# Designing a Minibinder for a Phenylobacterium Multi-Ubiquitin Domain Protein

The surface covered by this binder consisted of several β-strands, the acidic loops beside them and a proline-containing stretch near the end of the chain. It belonged to a multi-ubiquitin domain-containing protein from Phenylobacterium.

The target sequence, possibly a single domain of that protein, was: MEIEIMSQPDDVPHHPKPKTYEYFVDNVRYTTDQPALTGAQIKAKVPDWPAGYGLLLDPPGEHGEERLIADDEVVRFDEGHGHLHFTRVPPASYGG

The starting binder, with 63 residues and three helices, was: GPEEEMSDEEYMKMKQKMMKSPNYMDIKQQRYNELLAEKALAAGLPGLAALYAAAAEKAKQKQ

Co-folded model of the target and the binder:
């Protein structure tokens, strides 16, 4: 006689559901429990970040422009409706 | 609720297509140098900005 519906008393605040945030760098998914990271912190989470590469924040869709993320710039993951997508970009070249 | 935003799956498919283009890295280098030129101008360094702008133009021509 066991019905599957055993209403739990609710979502008593308890530790098993930490808030996590997702973001993408070159289509690779990353997660963090921090609502914000600096550009330097985002780079540090990418394995073997190539020296001198910049971090661009991609526009949210086909329209808009990339934005260069400074190492000390704070990027928040908790303000939008979608997840942020970033691009690694090689350092500037003067000779081509 | 949210409206006509692109899902992560749709975004990743679009970006994967762009990343396969032989021009992808030149396009990204163009944009990076343009952004650096803007930053240099804001810092009052027009000579450096001109160098970045020239690099951006070169990346554009390689496309």
């Amino acid at each position: 006689m066991e019905i599957e519906i055993m209403s739990q008393p609710d979502d008593v605040p308890h530790h098993p559901k930490p808030k996590t945030y997702e973001y993408f760098v070159d289509n690779v998914r990353y997660t963090t429990d921090q609502p914000a990271l600096t550009g330097a912190q985002i780079k540090a989470k990418v394995p073997d970040w190539p020296a001198g590469y910049g971090l661009l924040l991609d526009p949210p869709g086909e329209h808009g422009e990339e934005r260069l993320i400074a190492d000390d710039e704070v990027v928040r993951f908790d303000e939008g409706h979608g997840h942020l997508h970033f691009t690694r970009v090689p350092p500037a070249s003067y000779g081509g | 609720g949210p409206e006509e935003e692109m899902s992560d799956e749709e975004y990743m498919k679009m970006k994967q297509k762009m990343m396969k283009s032989p021009n992808y890295m030149d396009i990204k280098q163009q944009r990076y140098n343009e952004l650096l030129a803007e930053k240099a101008l804001a810092a009052g360094l027009p000579g450096l900005a001109a160098l970045y702008a020239a690099a951006a133009e070169k990346a554009k021509q390689k496309q």

All structures and outcomes here came from computational prediction and may not reflect real binding. Each variant was compared with its parent sequence, the best design up to that point. Substitutions came in pairs, so an outcome belonged to the pair and any explanation was an inference.

## The strands and their edges

The first variant combined K15R and K28R. The binder's Lys15, in helix 1, lay against target Asn27, formed a salt bridge with Asp58, and hydrogen-bonded to Thr87 and the Phe86 backbone. Its Lys28, in helix 2, paired with target Glu66 and touched Thr87. Swapping in the arginines was predicted to leave a far weaker binder, and the parent sequence stayed.

The variant could not be placed reliably on the target. Both charges were preserved, which suggested that arginine's broad guanidinium group did not fit where at least one compact lysine tip had.

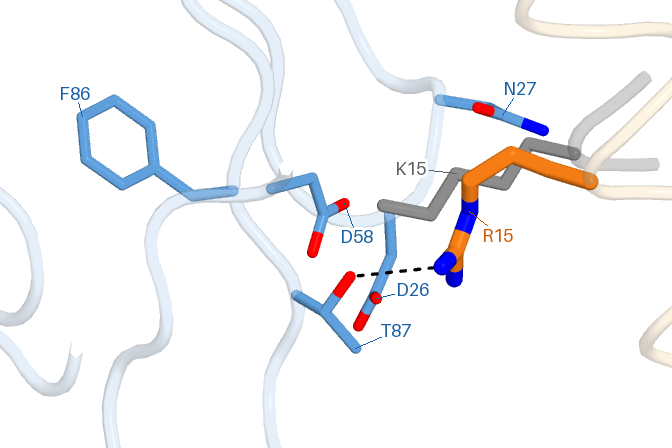
K15R is shown with target Asn27, Asp58, Phe86 and Thr87, with the old side chain gray, the new one orange and target residues blue. Dashes in these pictures mark polar contacts in a single prediction; the text follows the consensus of the predictions, so the two can differ.

Next came G1S and Q29V. The binder's Gly1 had no lasting contact, while Gln29 in helix 2 rested on target Pro90 and hydrogen-bonded to the Pro91 backbone. When the pair was modeled, the complex was stabilized, and this variant became the parent sequence.

Val29 gave up the hydrogen bond but lay against target Val89 and Pro90, and Ser1 remained free. Elsewhere, binder Lys28 gained a salt bridge to target Asp58, while contacts from binder Tyr32 to target Pro90 and from Asn33 to target Ala92 disappeared. A compact hydrophobic side chain probably suited this nonpolar patch.

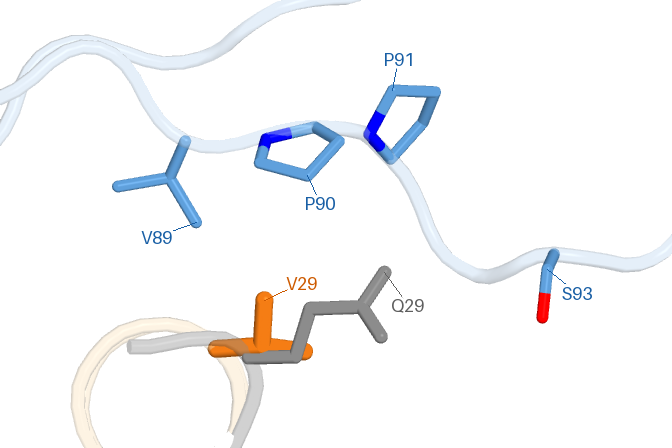
Q29V is shown with target Val89, Pro90, Pro91 and Ser93.

Y32H and L35E changed the middle of helix 2. Tyr32 had covered target Gly54, Leu68 and Val89, and Leu35 had lain along target Glu66, Arg67 and Leu68. Introduced into the parent sequence, the pair severely impaired predicted binding and was dropped.

No dependable binding arrangement emerged. Histidine offered less nonpolar surface, and glutamate put a negative charge near target Leu68 and the acidic Glu66, so either could have disrupted the packing.

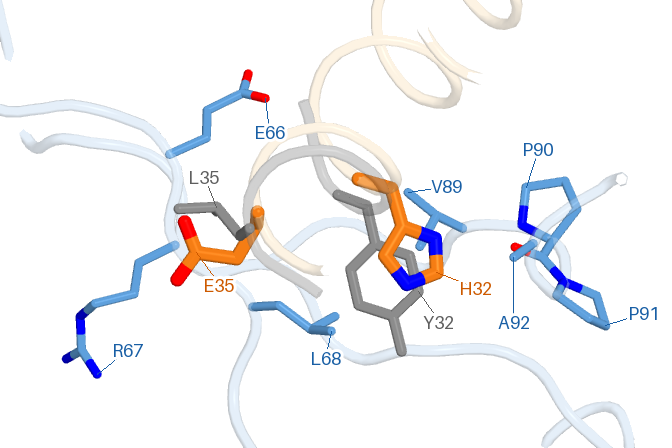
Y32H and L35E are shown with target Glu66, Arg67, Leu68 and Val89.

## The C-terminal stretch and the acidic loop

In helix 3, A55L and K58R replaced an alanine that touched target Tyr94 and a lysine that grazed target Ser93. The predicted call was essentially no change in binding, and neither was kept.

Leu55 met target Ala92 instead, and Arg58 brushed Gly96 of the target. One peripheral contact seemed to have been traded for another.

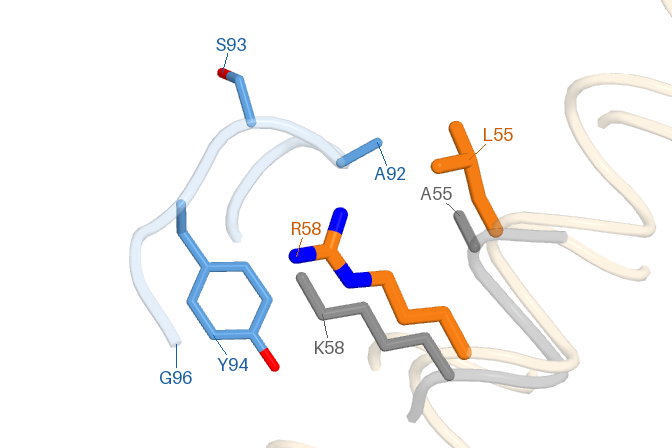
A55L and K58R are shown with target Ala92, Ser93, Tyr94 and Gly96.

V29M and R31L altered helix 2, where Val29 contacted target Val89 and Pro90, and Arg31 formed a salt bridge with target Glu66. Swapping them in was expected to make a much weaker binder, so the parent sequence stood.

The prediction gave no trustworthy placement. Leucine could not replace the salt bridge, and the longer methionine may have fitted poorly where valine had sat.

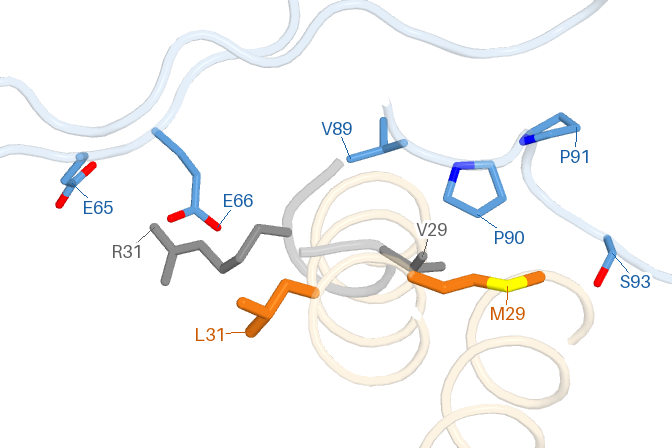
V29M and R31L are shown with target Glu65, Glu66, Val89 and Pro90.

K15H and Y32I changed both the binder lysine that bonded to target Asp58, Phe86 and Thr87 and the tyrosine over target Gly54, Leu68 and Val89. The modeled complex was greatly destabilized, and the pair was discarded.

His15 reached only target Asn27 and Thr87, and Ile32 lost target Gly54. Binder Tyr11 also exchanged its contacts with target Pro59 through Gly61 for Asp58. Histidine, shorter and mostly uncharged, probably could not sustain the lysine's network, although the smaller residue at position 32 may have contributed.

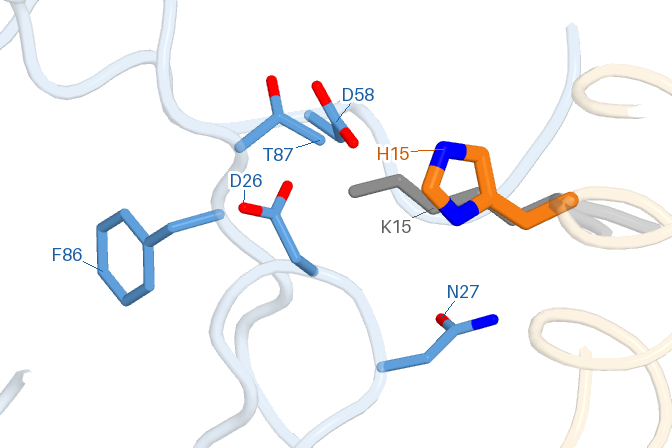
K15H is shown with target Asn27, Asp58, Phe86 and Thr87.

## The glutamates flanking target Leu68

E4P and K39R followed. Glu4, in the binder's opening loop, had no stable partner, and Lys39 in helix 2 only skimmed target Leu68 and Ala70. Placed in the parent sequence, the pair boosted predicted binding, and both substitutions were carried forward.

Arg39 lay against target Leu68, hydrogen-bonded to its backbone and formed a salt bridge with Glu73. Pro4 made no lasting contact. Arginine's reach and multiple hydrogen-bond donors offered the likelier explanation, though proline might have stiffened the loop.

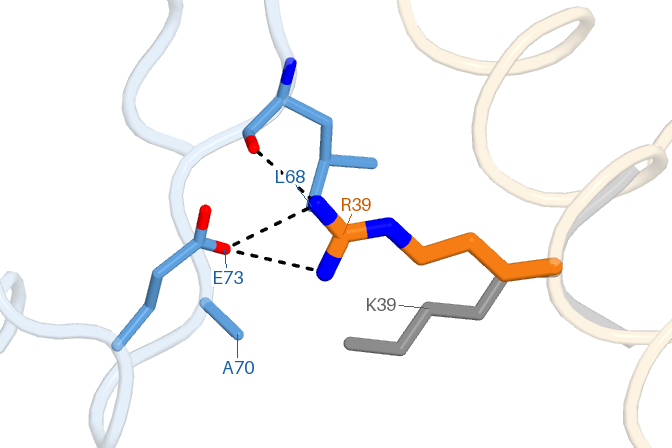
K39R is shown with target Leu68, Ala70 and Glu73.

Another variant carried P2L and R31Q. The binder's Pro2 was unengaged, whereas Arg31 now bridged target Glu65 and Glu66. The prediction called for sharply reduced binding, and the variant was set aside.

Leu2 stayed free, and Gln31 only grazed target Leu56 and Glu66. Contacts around helix 1 rearranged, and binder Lys28 lost its bridge to target Asp58. Removing a positive charge from beside adjacent glutamates was the most plausible cost.

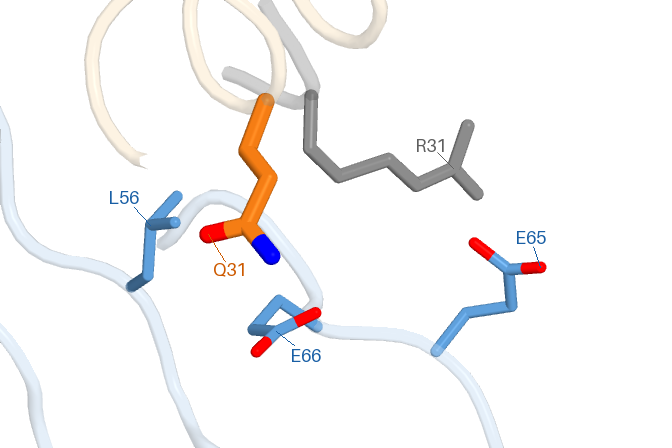
R31Q is shown with target Leu56, Glu65 and Glu66.

## The rim near target His81

E5K was paired with A55P. Glu5, in the binder's opening loop, touched target His81 and hydrogen-bonded to the Gly82 backbone, while binder Ala55 lightly met target Ala92. The exchange was predicted to leave a far weaker binder and was not retained.

Lys5 had no persistent contact, and Pro55 brushed target Tyr94. Binder Tyr32 traded target Leu56 for Pro90 and Pro91, and binder Lys28 lost target Asp58. Proline, lacking a backbone amide hydrogen, may have distorted helix 3, but the charge reversal could also have mattered.

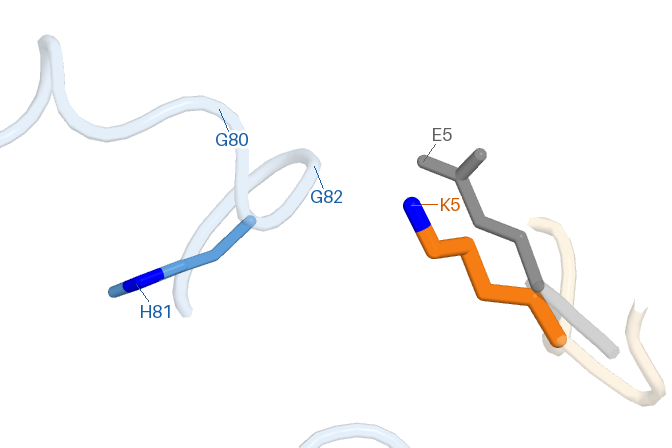
E5K is shown with target Gly80, His81 and Gly82.

E5M replaced the same glutamate, alongside Y24F in helix 2, where the tyrosine had scarcely reached target Thr87. When modeled, the complex was about as stable as before, and the parent sequence remained.

Met5 still touched target His81 but lacked the hydrogen bond, and Phe24 settled against target Thr87. That bond appeared dispensable, unless the new packing offset its loss.

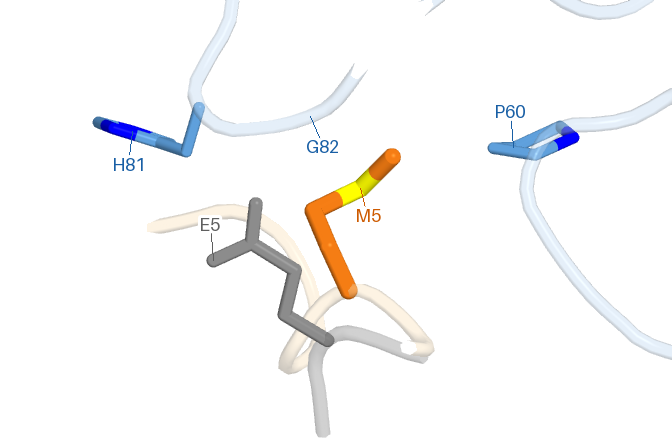
E5M is shown with target Pro60, His81 and Gly82.

## The surface beneath helix 2

M25E and K58Q replaced a helix 2 methionine resting on target Pro90 and a helix 3 lysine that now hydrogen-bonded to the target's Ser93 backbone. In the parent sequence, these changes strongly impaired computed binding and were rejected.

Glu25 made only glancing contact with target Tyr53 and Pro90, Gln58 had no regular partner, and contacts around helix 1 shifted. A carboxylate was probably a poor substitute for methionine against a proline ring, with the lost hydrogen bond a possible further cost.

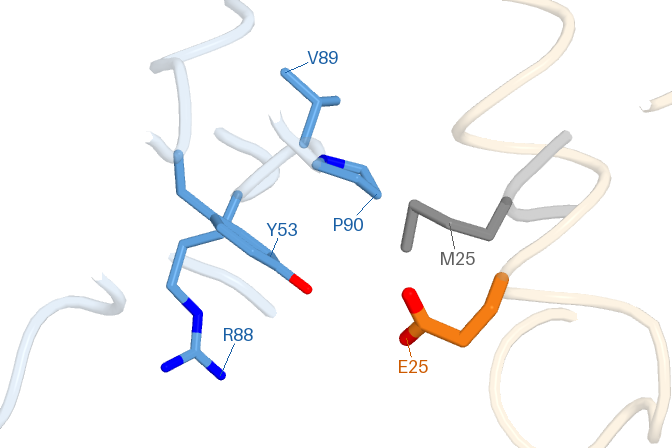
M25E is shown with target Tyr53, Arg88, Val89 and Pro90.

Q16N came with Y32Q. Gln16 in helix 1 had just reached target Asn27, and binder Tyr32 had spread over target Gly54, Leu56, Leu68 and Val89. The predicted call was reduced binding, a plain rather than drastic loss, and the parent sequence was kept.

Asn16 hydrogen-bonded to target Asn27. Gln32 retained target Leu68 and Val89 and bonded to the Pro90 backbone, while binder Lys28 lost target Asp58 and met Val89. The new hydrogen bonds apparently did not repay the loss of the ring's broad coverage.

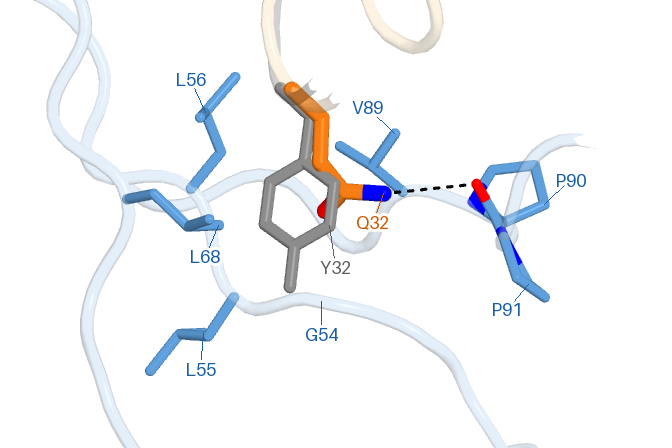
Y32Q is shown with target Gly54, Leu56, Leu68, Val89 and Pro90.

R31K and R39S replaced the binder arginines that engaged target Glu65 and Glu66, and target Leu68 and Glu73, respectively. Swapping in this pair was expected to leave a much weaker binder, and it went no further.

Lys31 kept a salt bridge only to target Glu65, and Ser39 lost touch with the target. Binder Lys28 again lost target Asp58. Serine was presumably too short, and because it came with Lys31, the cost of lysine alone remained unknown.

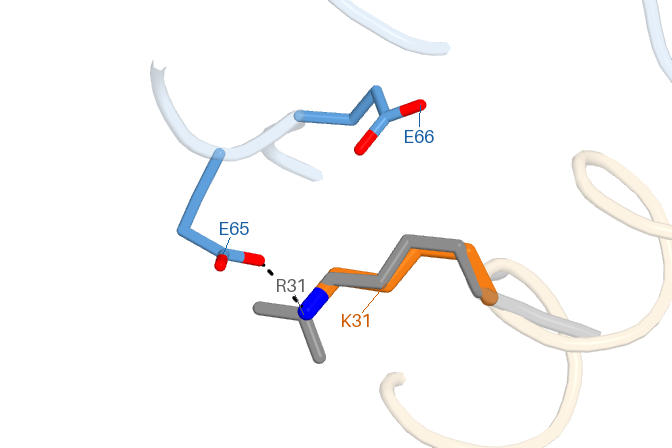
R31K is shown with target Glu65 and Glu66.

P2L then reappeared, this time with D26Y in helix 2. Neither Pro2 nor Asp26 had a consistent target contact. When these substitutions were modeled, the complex was stabilized, and the variant became the parent sequence.

Tyr26 lay against target Tyr94 and Gly95, while Leu2 remained free. Binder Met25 also reached target Tyr94, and binder Lys62 hydrogen-bonded to the target backbone at Tyr94 and Gly95, although the contacts of binder Glu5 vanished. The new ring probably helped gather the target's tail against the binder. Leu2 being tolerated here also pointed to R31Q as the cause of that earlier loss.

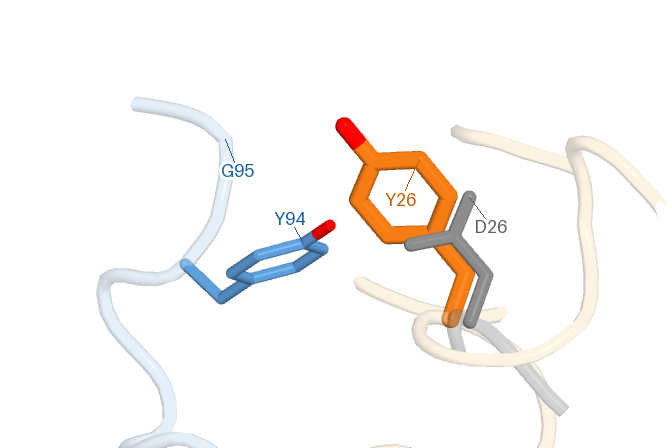
D26Y is shown with target Tyr94 and Gly95.

Y32S and R39A replaced the binder tyrosine over target Gly54, Leu68 and Val89 and the arginine at target Leu68 and Glu73. Introduced into the parent sequence, they greatly impaired predicted binding and were dropped.

Ser32 touched only target Val89, and Ala39 had no lasting contact. The binder shifted, and its Met25 and Tyr26 lost the target's tail. The larger side chains had probably helped to position the whole helix.

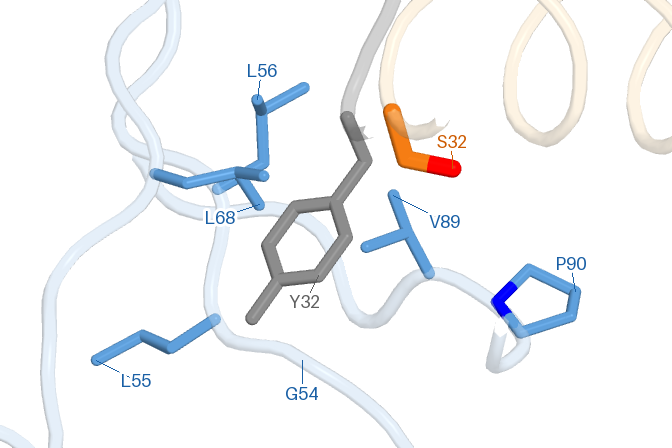
Y32S is shown with target Gly54, Leu56, Leu68 and Val89.

M19H and M25I changed Met19 in helix 1, which skimmed target Asp26 and Asn27, and Met25 in helix 2, which contacted target Pro90 and Tyr94. The prediction was for heavily reduced binding, so the parent sequence stood.

No reliable complex was obtained, leaving no contacts to explain the result. Isoleucine, branched near the backbone, might have lacked methionine's flexible reach, but an effect of His19 could not be excluded.

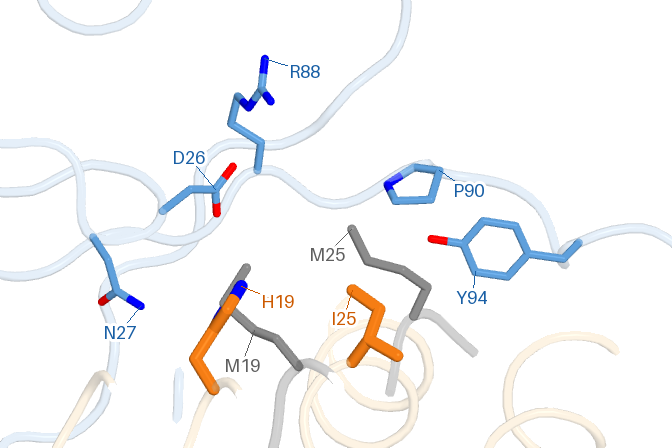
M25I and M19H are shown with target Asp26, Asn27, Arg88, Pro90 and Tyr94.

## The whole interface

The best design carried G1S, P2L, E4P, D26Y, Q29V and K39R. It was predicted to bind far better than the starting design, and its interface was modeled with confidence.

Its sequence was: SLEPEMSDEEYMKMKQKMMKSPNYMYIKVQRYNELLAERALAAGLPGLAALYAAAAEKAKQKQ

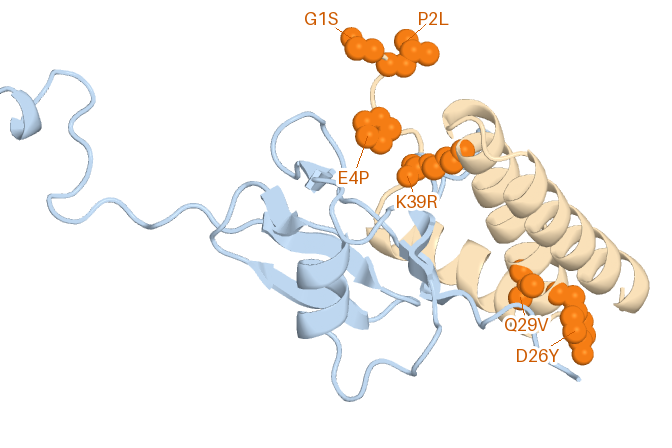
The final complex is shown with the target pale blue, the binder pale orange and the side chains that differ from the start as orange spheres.

The predictions favored a nonpolar face on helix 2, with flexible Met25 and compact Val29 against target Pro90, aromatic Tyr26 against the target's tail, and Tyr32, Leu35 and Leu36 around target Leu68. Every variant that replaced Tyr32 fared worse, although each also carried another substitution.

Around that face, they favored positive side chains of particular shapes: Lys15 for target Asp58, Lys28 for target Glu66, Arg31 for target Glu65 and Glu66, and Arg39 for target Glu73. Binder Asp8, Tyr11, Met12, Met14 and Lys62 completed the interface but, like Leu36, were never varied.

The predictions argued against shrinking binder position 32, placing acidic residues at 25 or 35, removing the charges at 15, 31 or 39, or putting proline inside helix 3. They also gave reason to avoid treating lysine and arginine as interchangeable, since this surface appeared to select for reach and shape as well as charge.